# Side-chain chemistry of a minibinder interface with SwrAA

The site on SwrAA, a swarming motility protein from Bacillus, poses a mixed chemical problem. Its helices expose aromatic and aliphatic side chains among lysines, arginines and amides, so a partner must cover nonpolar surface while accommodating charges and hydrogen-bonding groups.

Target sequence: MGKKSSTIRKKIFEQLFQEMKKRDNSLHLSNVRVYKGVQFFCIYLANYTEIKHIDEICKIVIEDFFQYLLNNQKQNGMSLSDMKKTISAIQEITNVSSCEHLFDFSLSNLSLWAKLK

The starting minibinder has 65 residues and meets this surface with two helices and an amino-terminal loop.

Starting sequence: NLPPVDRPMRRLFRASSRAARILEREEEEARRSGSSSAARIARMERRFSGIASLFFALLEEPESQ

Co-folded model of the target and the binder:
């Protein structure tokens, strides 16, 4: 990708992550593993989505991110516990409602991802 | 259509995992010195900010020129 595209994506990442820090009233980001996970989330958003502002983050986006983490668990260095804590922090910071259905995104749902393109 | 982890993402994951282990070890040592929450957060921010910057720098290097 060209320099301009990466520069724009970096700016989006910085804006998203700074807003996450501002809204982190319970200091979830004082935990190293949660900090890593939330940074991954903001990089994921900047790189794979068209989201530019924290208020655009919805339940589906968070569910897709959780599935992305699960699909790449061997490589990302996150336990399931780390993932759940990260998702819980994201939900609280973004004020998105319950993610109880996140575990309904099993491997059997991957074909739906292809159709949703 | 989420792709397999590409090379920049693999580097991000590895660097972030290493940084987390280092910070956890340093946290145990810093606790004896009475480090504040703000100081610990600043240390994390410095290490992870560098990693994020490296990720985006890798995206700027096109394979063809």
């Amino acid at each position: 990708m060209g320099k301009k595209s990466s520069t724009i994506r970096k700016k989006i990442f910085e804006q998203l992550f700074q807003e996450m820090k501002k809204r982190d009233n319970s200091l979830h980001l004082s935990n190293v593993r949660v900090y890593k996970g939330v940074q991954f989330f903001c990089i994921y958003l900047a790189n794979y989505t068209e989201i530019k502002h924290i208020d655009e983050i919805c339940k589906i986006v968070i569910e897709d991110f959780f599935q992305y983490l699960l699909n790449n668990q061997k490589q990302n260095g996150m336990s399931l516990s780390d993932m759940k804590k990260t998702i819980s922090a994201i939900q609280e910071i973004t004020n998105v409602s319950s993610c109880e259905h996140l575990f309904d995104f099993s491997l059997s749902n991957l074909s739906l991802w292809a159709k949703l393109k | 259509n989420l792709p397999p982890v590409d090379r920049p993402m693999r580097r991000l994951f590895r660097a972030s995992s290493r940084a987390a282990r280092i910070l956890e070890r340093e946290e145990e040592e810093a606790r004896r010195s009475g480090s504040s929450s703000a100081a610990r957060i600043a240390r994390m921010e410095r290490r992870f900010s560098g990693i994020a910057s490296l990720f985006f720098a890798l995206l700027e290097e096109p394979e063809s020129q």

All structures and binding changes here are computed predictions, not measurements. Each mutant is made from, and compared with, the best design so far, called the parent. Mutations are always in the binder.

## The charged rim and the amino-terminal region

Mutant 1 combines Glu24 to Tyr with Glu45 to Thr, and is predicted to be strongly detrimental to binding. The glutamates form salt bridges with target Arg33 and Lys21, respectively. Tyr24 only grazes the arginine, while Thr45 hydrogen-bonds to target Lys21 and Tyr35. Neutral groups seem poor substitutes for these charge pairs, though either loss could dominate.

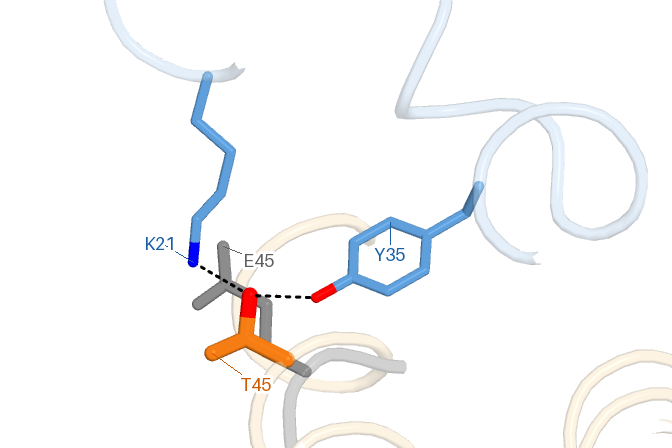
Glu45 to Thr beside target Lys21 and Tyr35, with the old side chain gray, the new one orange and target residues blue. Dashes in these pictures mark polar contacts in a single prediction; the text counts only contacts that most of the models share.

Mutant 2, Asn1 to Arg with Phe13 to Tyr, is modelled as a much weaker binder. In the parent, Asn1 has no stable contact and binder Phe13 lies against target Phe40, Gln75 and Asn76. An added hydroxyl may fit badly there, but the mutant has no reliable docked structure to show it.

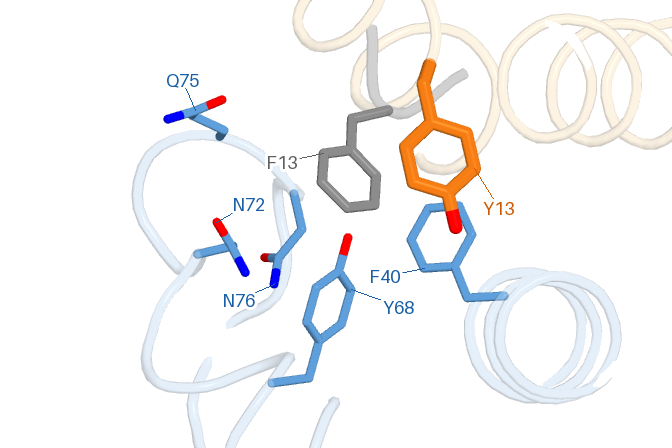
Phe13 to Tyr, overlaid on the parent's pose, near target Phe40, Gln75 and Asn76.

In mutant 3, Pro3 to Ala and Phe13 to Met shift predicted binding sharply downward. The changes remove a proline resting on target Tyr48 and the ring facing target Phe40. Both add flexibility, but the complex is too uncertain to assign a cause.

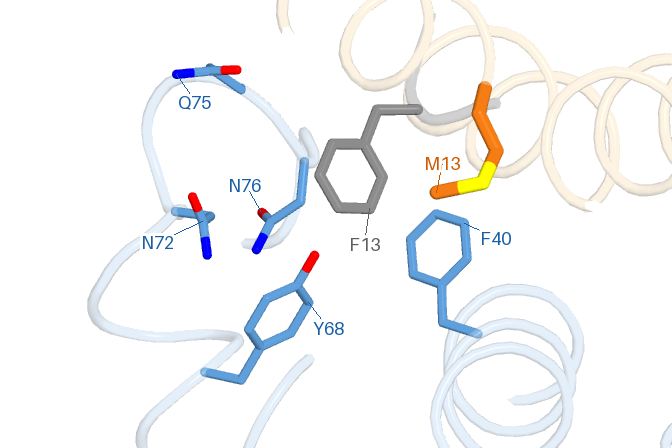
Phe13 to Met, overlaid on the parent's pose, near target Phe40, Gln75 and Asn76.

Mutant 4, Met9 to Leu with Arg10 to His, is predicted to be a poorer binder. Position 9 moves from target Tyr68 to Tyr48, and His10 settles against target Gln75, which arginine only brushed. Binder Val5 also leaves target Asn72. Branched leucine may lack methionine's reach, although its effect is not isolated.

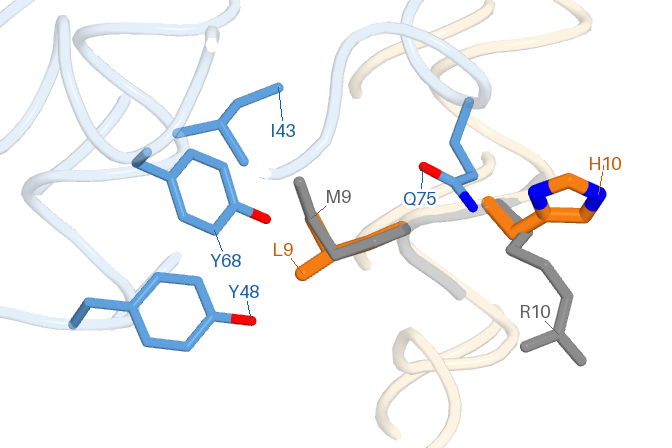
Met9 to Leu and Arg10 to His with target Tyr48, Tyr68 and Gln75.

## The contact faces of the two helices

Mutant 5, Val5 to Ile with Ala20 to Gln, likely binds better than the parent in the model. Ile5 keeps valine's contacts with target Asn72 and Gln75. Where alanine hardly reached the surface, Gln20 lies along target Val32, Arg33 and Lys36 and hydrogen-bonds to the lysine, which binder Ser17 releases. Glutamine's length and polar tip plausibly suit this patch. Both mutations are carried forward.

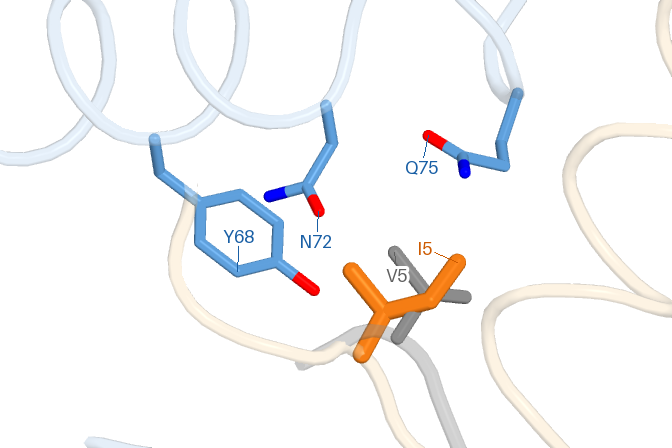
Val5 to Ile beside target Tyr68, Asn72 and Gln75.

For mutant 6, Phe13 to Met with Glu61 to Arg, the predicted effect on binding is about neutral. Met13 keeps the ring's partners and also touches target Tyr68, while position 61 stays off the interface. Methionine thus appears acceptable, casting suspicion on Pro3 to Ala in mutant 3, although the parents differ. The parent is retained.

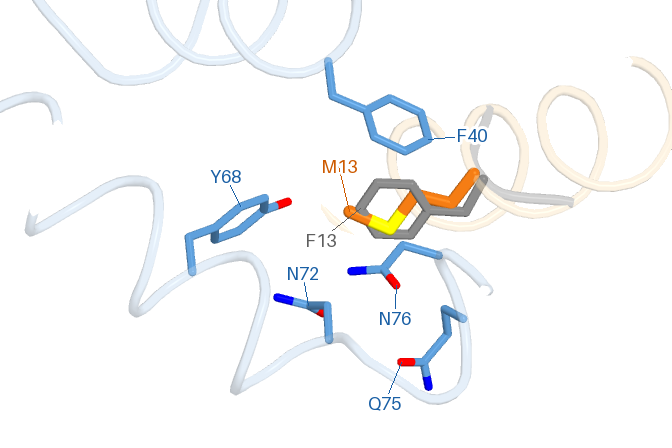
Phe13 to Met among target Phe40, Tyr68, Asn72, Gln75 and Asn76.

Mutant 7, Ile41 to Tyr with Ile51 to Val, emerges from the model as a stronger binder. Ile41 touched only target Ser30, whereas the broader tyrosine also covers Leu29 and Tyr35. Val51 makes just a glancing approach to target Gln39. Binder Phe48 gains packing on that glutamine, and Ile5 leaves target Asn72. Wider coverage by Tyr41 is the likelier explanation, and both mutations enter the parent.

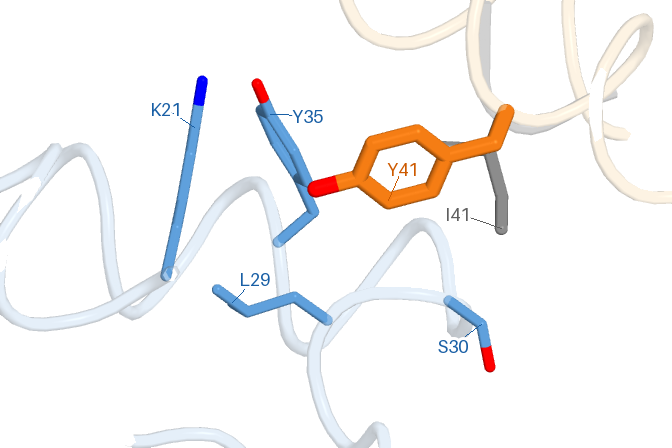
Ile41 to Tyr beside target Leu29, Ser30 and Tyr35.

In mutant 8, Phe13 to Pro and Ser16 to Tyr move predicted binding far in the unfavorable direction. Pro13 loses target Phe40 and Asn72, and proline may distort helix 1. Tyr16 keeps serine's contacts with target Lys36 and Phe40 and adds a hydrogen bond to Gln39, but binder Phe48 loses its packing there, perhaps through crowding.

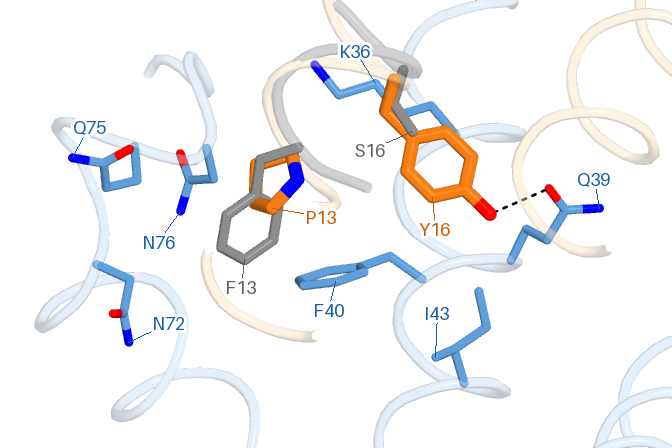
Phe13 to Pro and Ser16 to Tyr with target Lys36, Gln39, Phe40, Gln75 and Asn76.

Mutant 9, Leu12 to Tyr with Phe13 to Met, is expected to bind about as well as the parent. Tyr12 preserves leucine's packing on target Phe40 and Ile43, adding hydrogen bonds to Gln39 and the Phe40 backbone. Met13 trades target Asn72 for Tyr68. The new bonds may only repay the cost of shedding water, and neither mutation is kept.

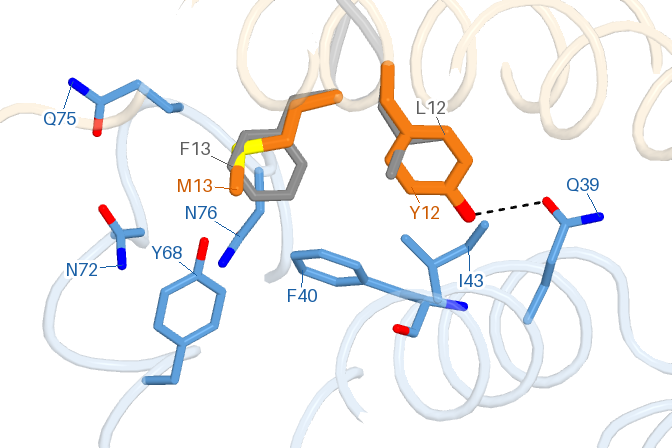
Leu12 to Tyr and Phe13 to Met with target Gln39, Phe40, Ile43 and Tyr68.

## Around target Val32, Tyr35 and Lys36

Mutant 10, Tyr41 to Ile with Phe48 to Leu, has likely weaker binding in the prediction. The reversion at 41 gives up target Leu29 and Tyr35. Phe48 spans target Val32, Tyr35, Lys36 and Gln39, but leucine packs only on Tyr35, while keeping the backbone hydrogen bond to Gln39. Both changes shrink the covered surface, which probably outweighs small gains elsewhere.

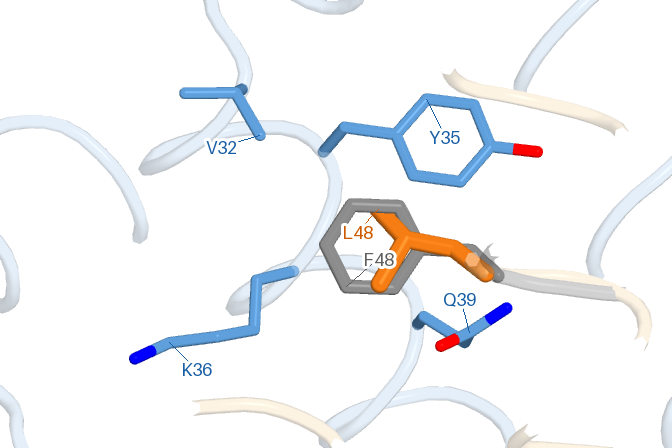
Phe48 to Leu beside target Val32, Tyr35, Lys36 and Gln39.

Mutant 11, Gln20 to Trp with Phe48 to Leu, is computed to be highly detrimental to binding. Leu48 again covers less than the ring did. Trp20 rests on target Val32 and Arg33 but loses both packing and the hydrogen bond with Lys36, from which binder Ser16 also withdraws. Leaving this lysine uncovered may be especially costly.

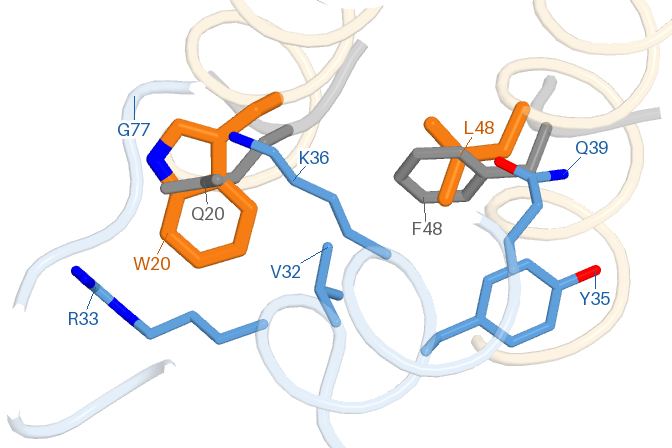
Gln20 to Trp and Phe48 to Leu with target Val32, Arg33, Tyr35 and Lys36.

Mutant 12, Gln20 to Val with Glu60 to Leu, appears in the model to be a far weaker binder. Val20 retains glutamine's packing partners but cannot hydrogen-bond to target Lys36, and binder Ser17 takes up that role. Leu60 rests on target Ser6, which glutamate only skimmed. Losing the amide, or an acid near a lysine-rich target segment, could explain the drop.

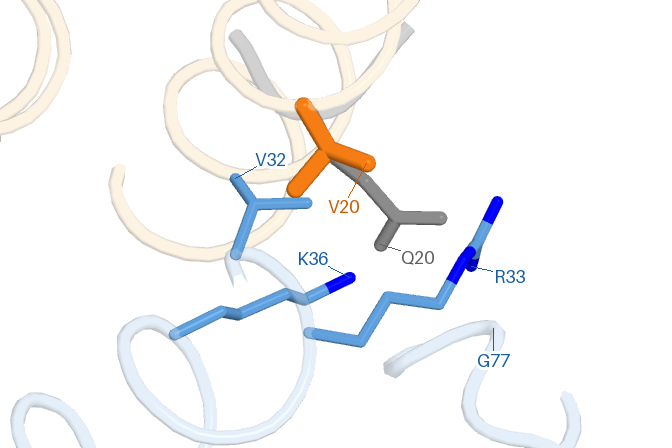
Gln20 to Val beside target Val32, Arg33 and Lys36.

## The end of helix 2 and the central interface

In mutant 13, Glu24 to Leu and Phe56 to Leu shift predicted binding steeply for the worse. They remove the salt bridge to target Arg33 and a ring seated against target Arg9, Lys10, Phe13 and Ile43. No dependable arrangement emerges, so the leucines' contacts are unknown.

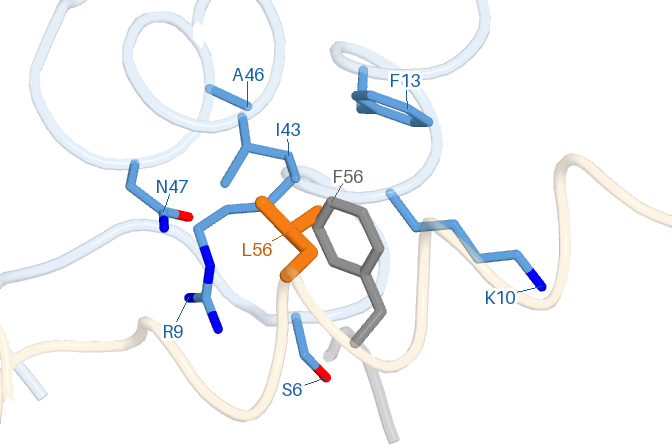
Phe56 to Leu near target Arg9, Lys10, Phe13 and Ile43.

Mutant 14, Phe56 to Leu with Glu60 to Ser, is predicted to be a much poorer binder. Leu56 keeps target Lys10 and Phe13 but loses Arg9, Ile43 and the backbone hydrogen bond to Ser6. Ser60 touches that serine, while neighboring binder Phe55 leaves target Asn47. Leucine probably underfills the ring's site, though the lost acid may contribute.

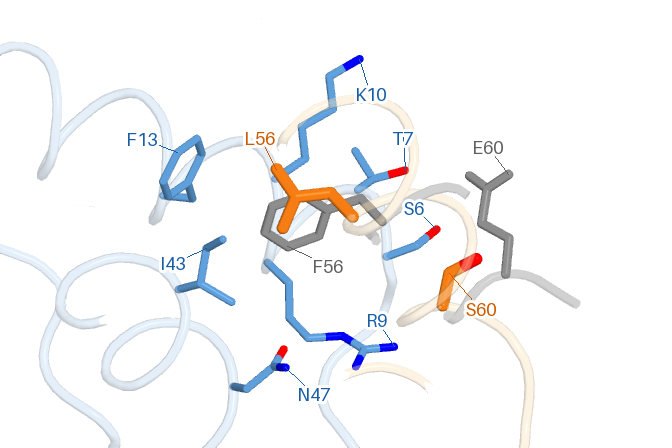
Phe56 to Leu and Glu60 to Ser with target Ser6, Arg9, Lys10, Phe13 and Ile43.

Mutant 15, Leu2 to Arg with Phe56 to Glu, likely falls far below the parent in modelled binding. Leu2 lay against target Asn71, whereas Arg2 sits near the like charge of target Lys3. Glu56 forms a salt bridge with target Lys10 but abandons the ring's other partners. Despite its basic neighbors, this spot seems to need nonpolar bulk.

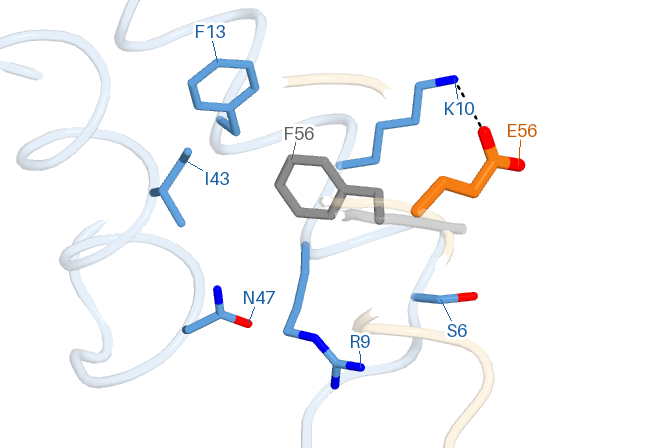
Phe56 to Glu beside target Arg9, Lys10, Phe13 and Ile43.

For mutant 16, Phe13 to Met with Phe48 to Ser, the predicted effect on binding is severely detrimental. Met13 holds the ring's partners except target Asn72. Ser48 retains only target Tyr35 and the backbone bond to Gln39. Since Met13 is tolerated in mutants 6 and 9, the missing ring at 48 is the probable cause.

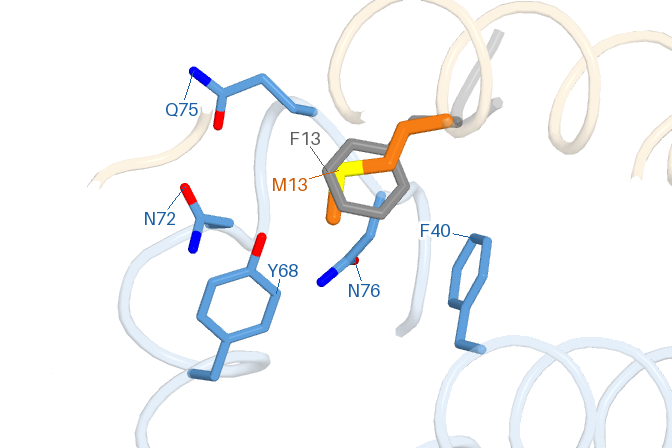
Phe13 to Met beside target Phe40, Asn72, Gln75 and Asn76.

Mutant 17, Ser16 to Glu with Glu45 to Leu, is modelled as a far weaker binder. It puts a larger, charged group where serine meets target Lys36 and Phe40, and removes the salt bridge to target Lys21. Either could be harmful, and the docking is too uncertain to distinguish them.

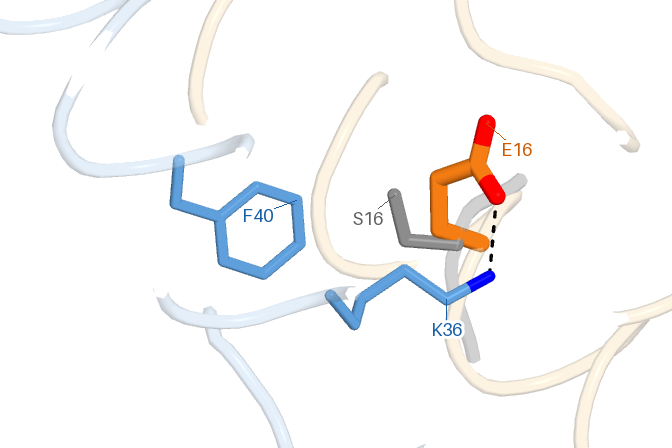
Ser16 to Glu near target Lys36 and Phe40.

## The complete interface

The best design is mutant 7, which carries Val5 to Ile, Ala20 to Gln, Ile41 to Tyr and Ile51 to Val. Its interface is confidently modelled, and its predicted binding is far better than that of the starting design.

Final sequence: NLPPIDRPMRRLFRASSRAQRILEREEEEARRSGSSSAARYARMERRFSGVASLFFALLEEPESQ

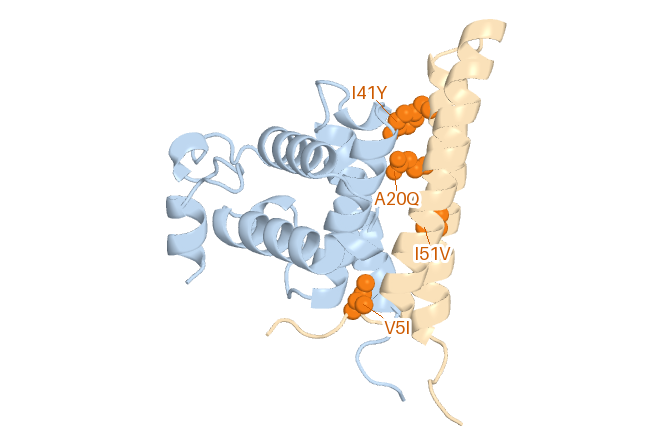
The final complex, with the target pale blue, the binder pale orange and side chains that differ from the start as orange spheres.

Because mutations come in pairs, preferences at single positions are inferences. The predictions favor aromatic rings on helix 2: Phe48 across target Val32, Tyr35, Lys36 and Gln39, Phe56 against target Arg9, Lys10, Phe13 and Ile43, and Tyr41 over target Leu29, Ser30 and Tyr35. On helix 1, they favor phenylalanine or methionine at 13 and leucine or tyrosine at 12 to cover target Phe40, with a small serine at 16.

The favored polar partners are Gln20 for target Lys36, Glu24 for target Arg33 and Glu45 for target Lys21. The predictions argue against shrinking the helix 2 rings, neutralizing those acids, making position 20 nonpolar, enlarging position 16, or placing proline or tyrosine at 13. They also disfavor a positive charge near target Lys3, and trading broad aromatic packing for a salt bridge.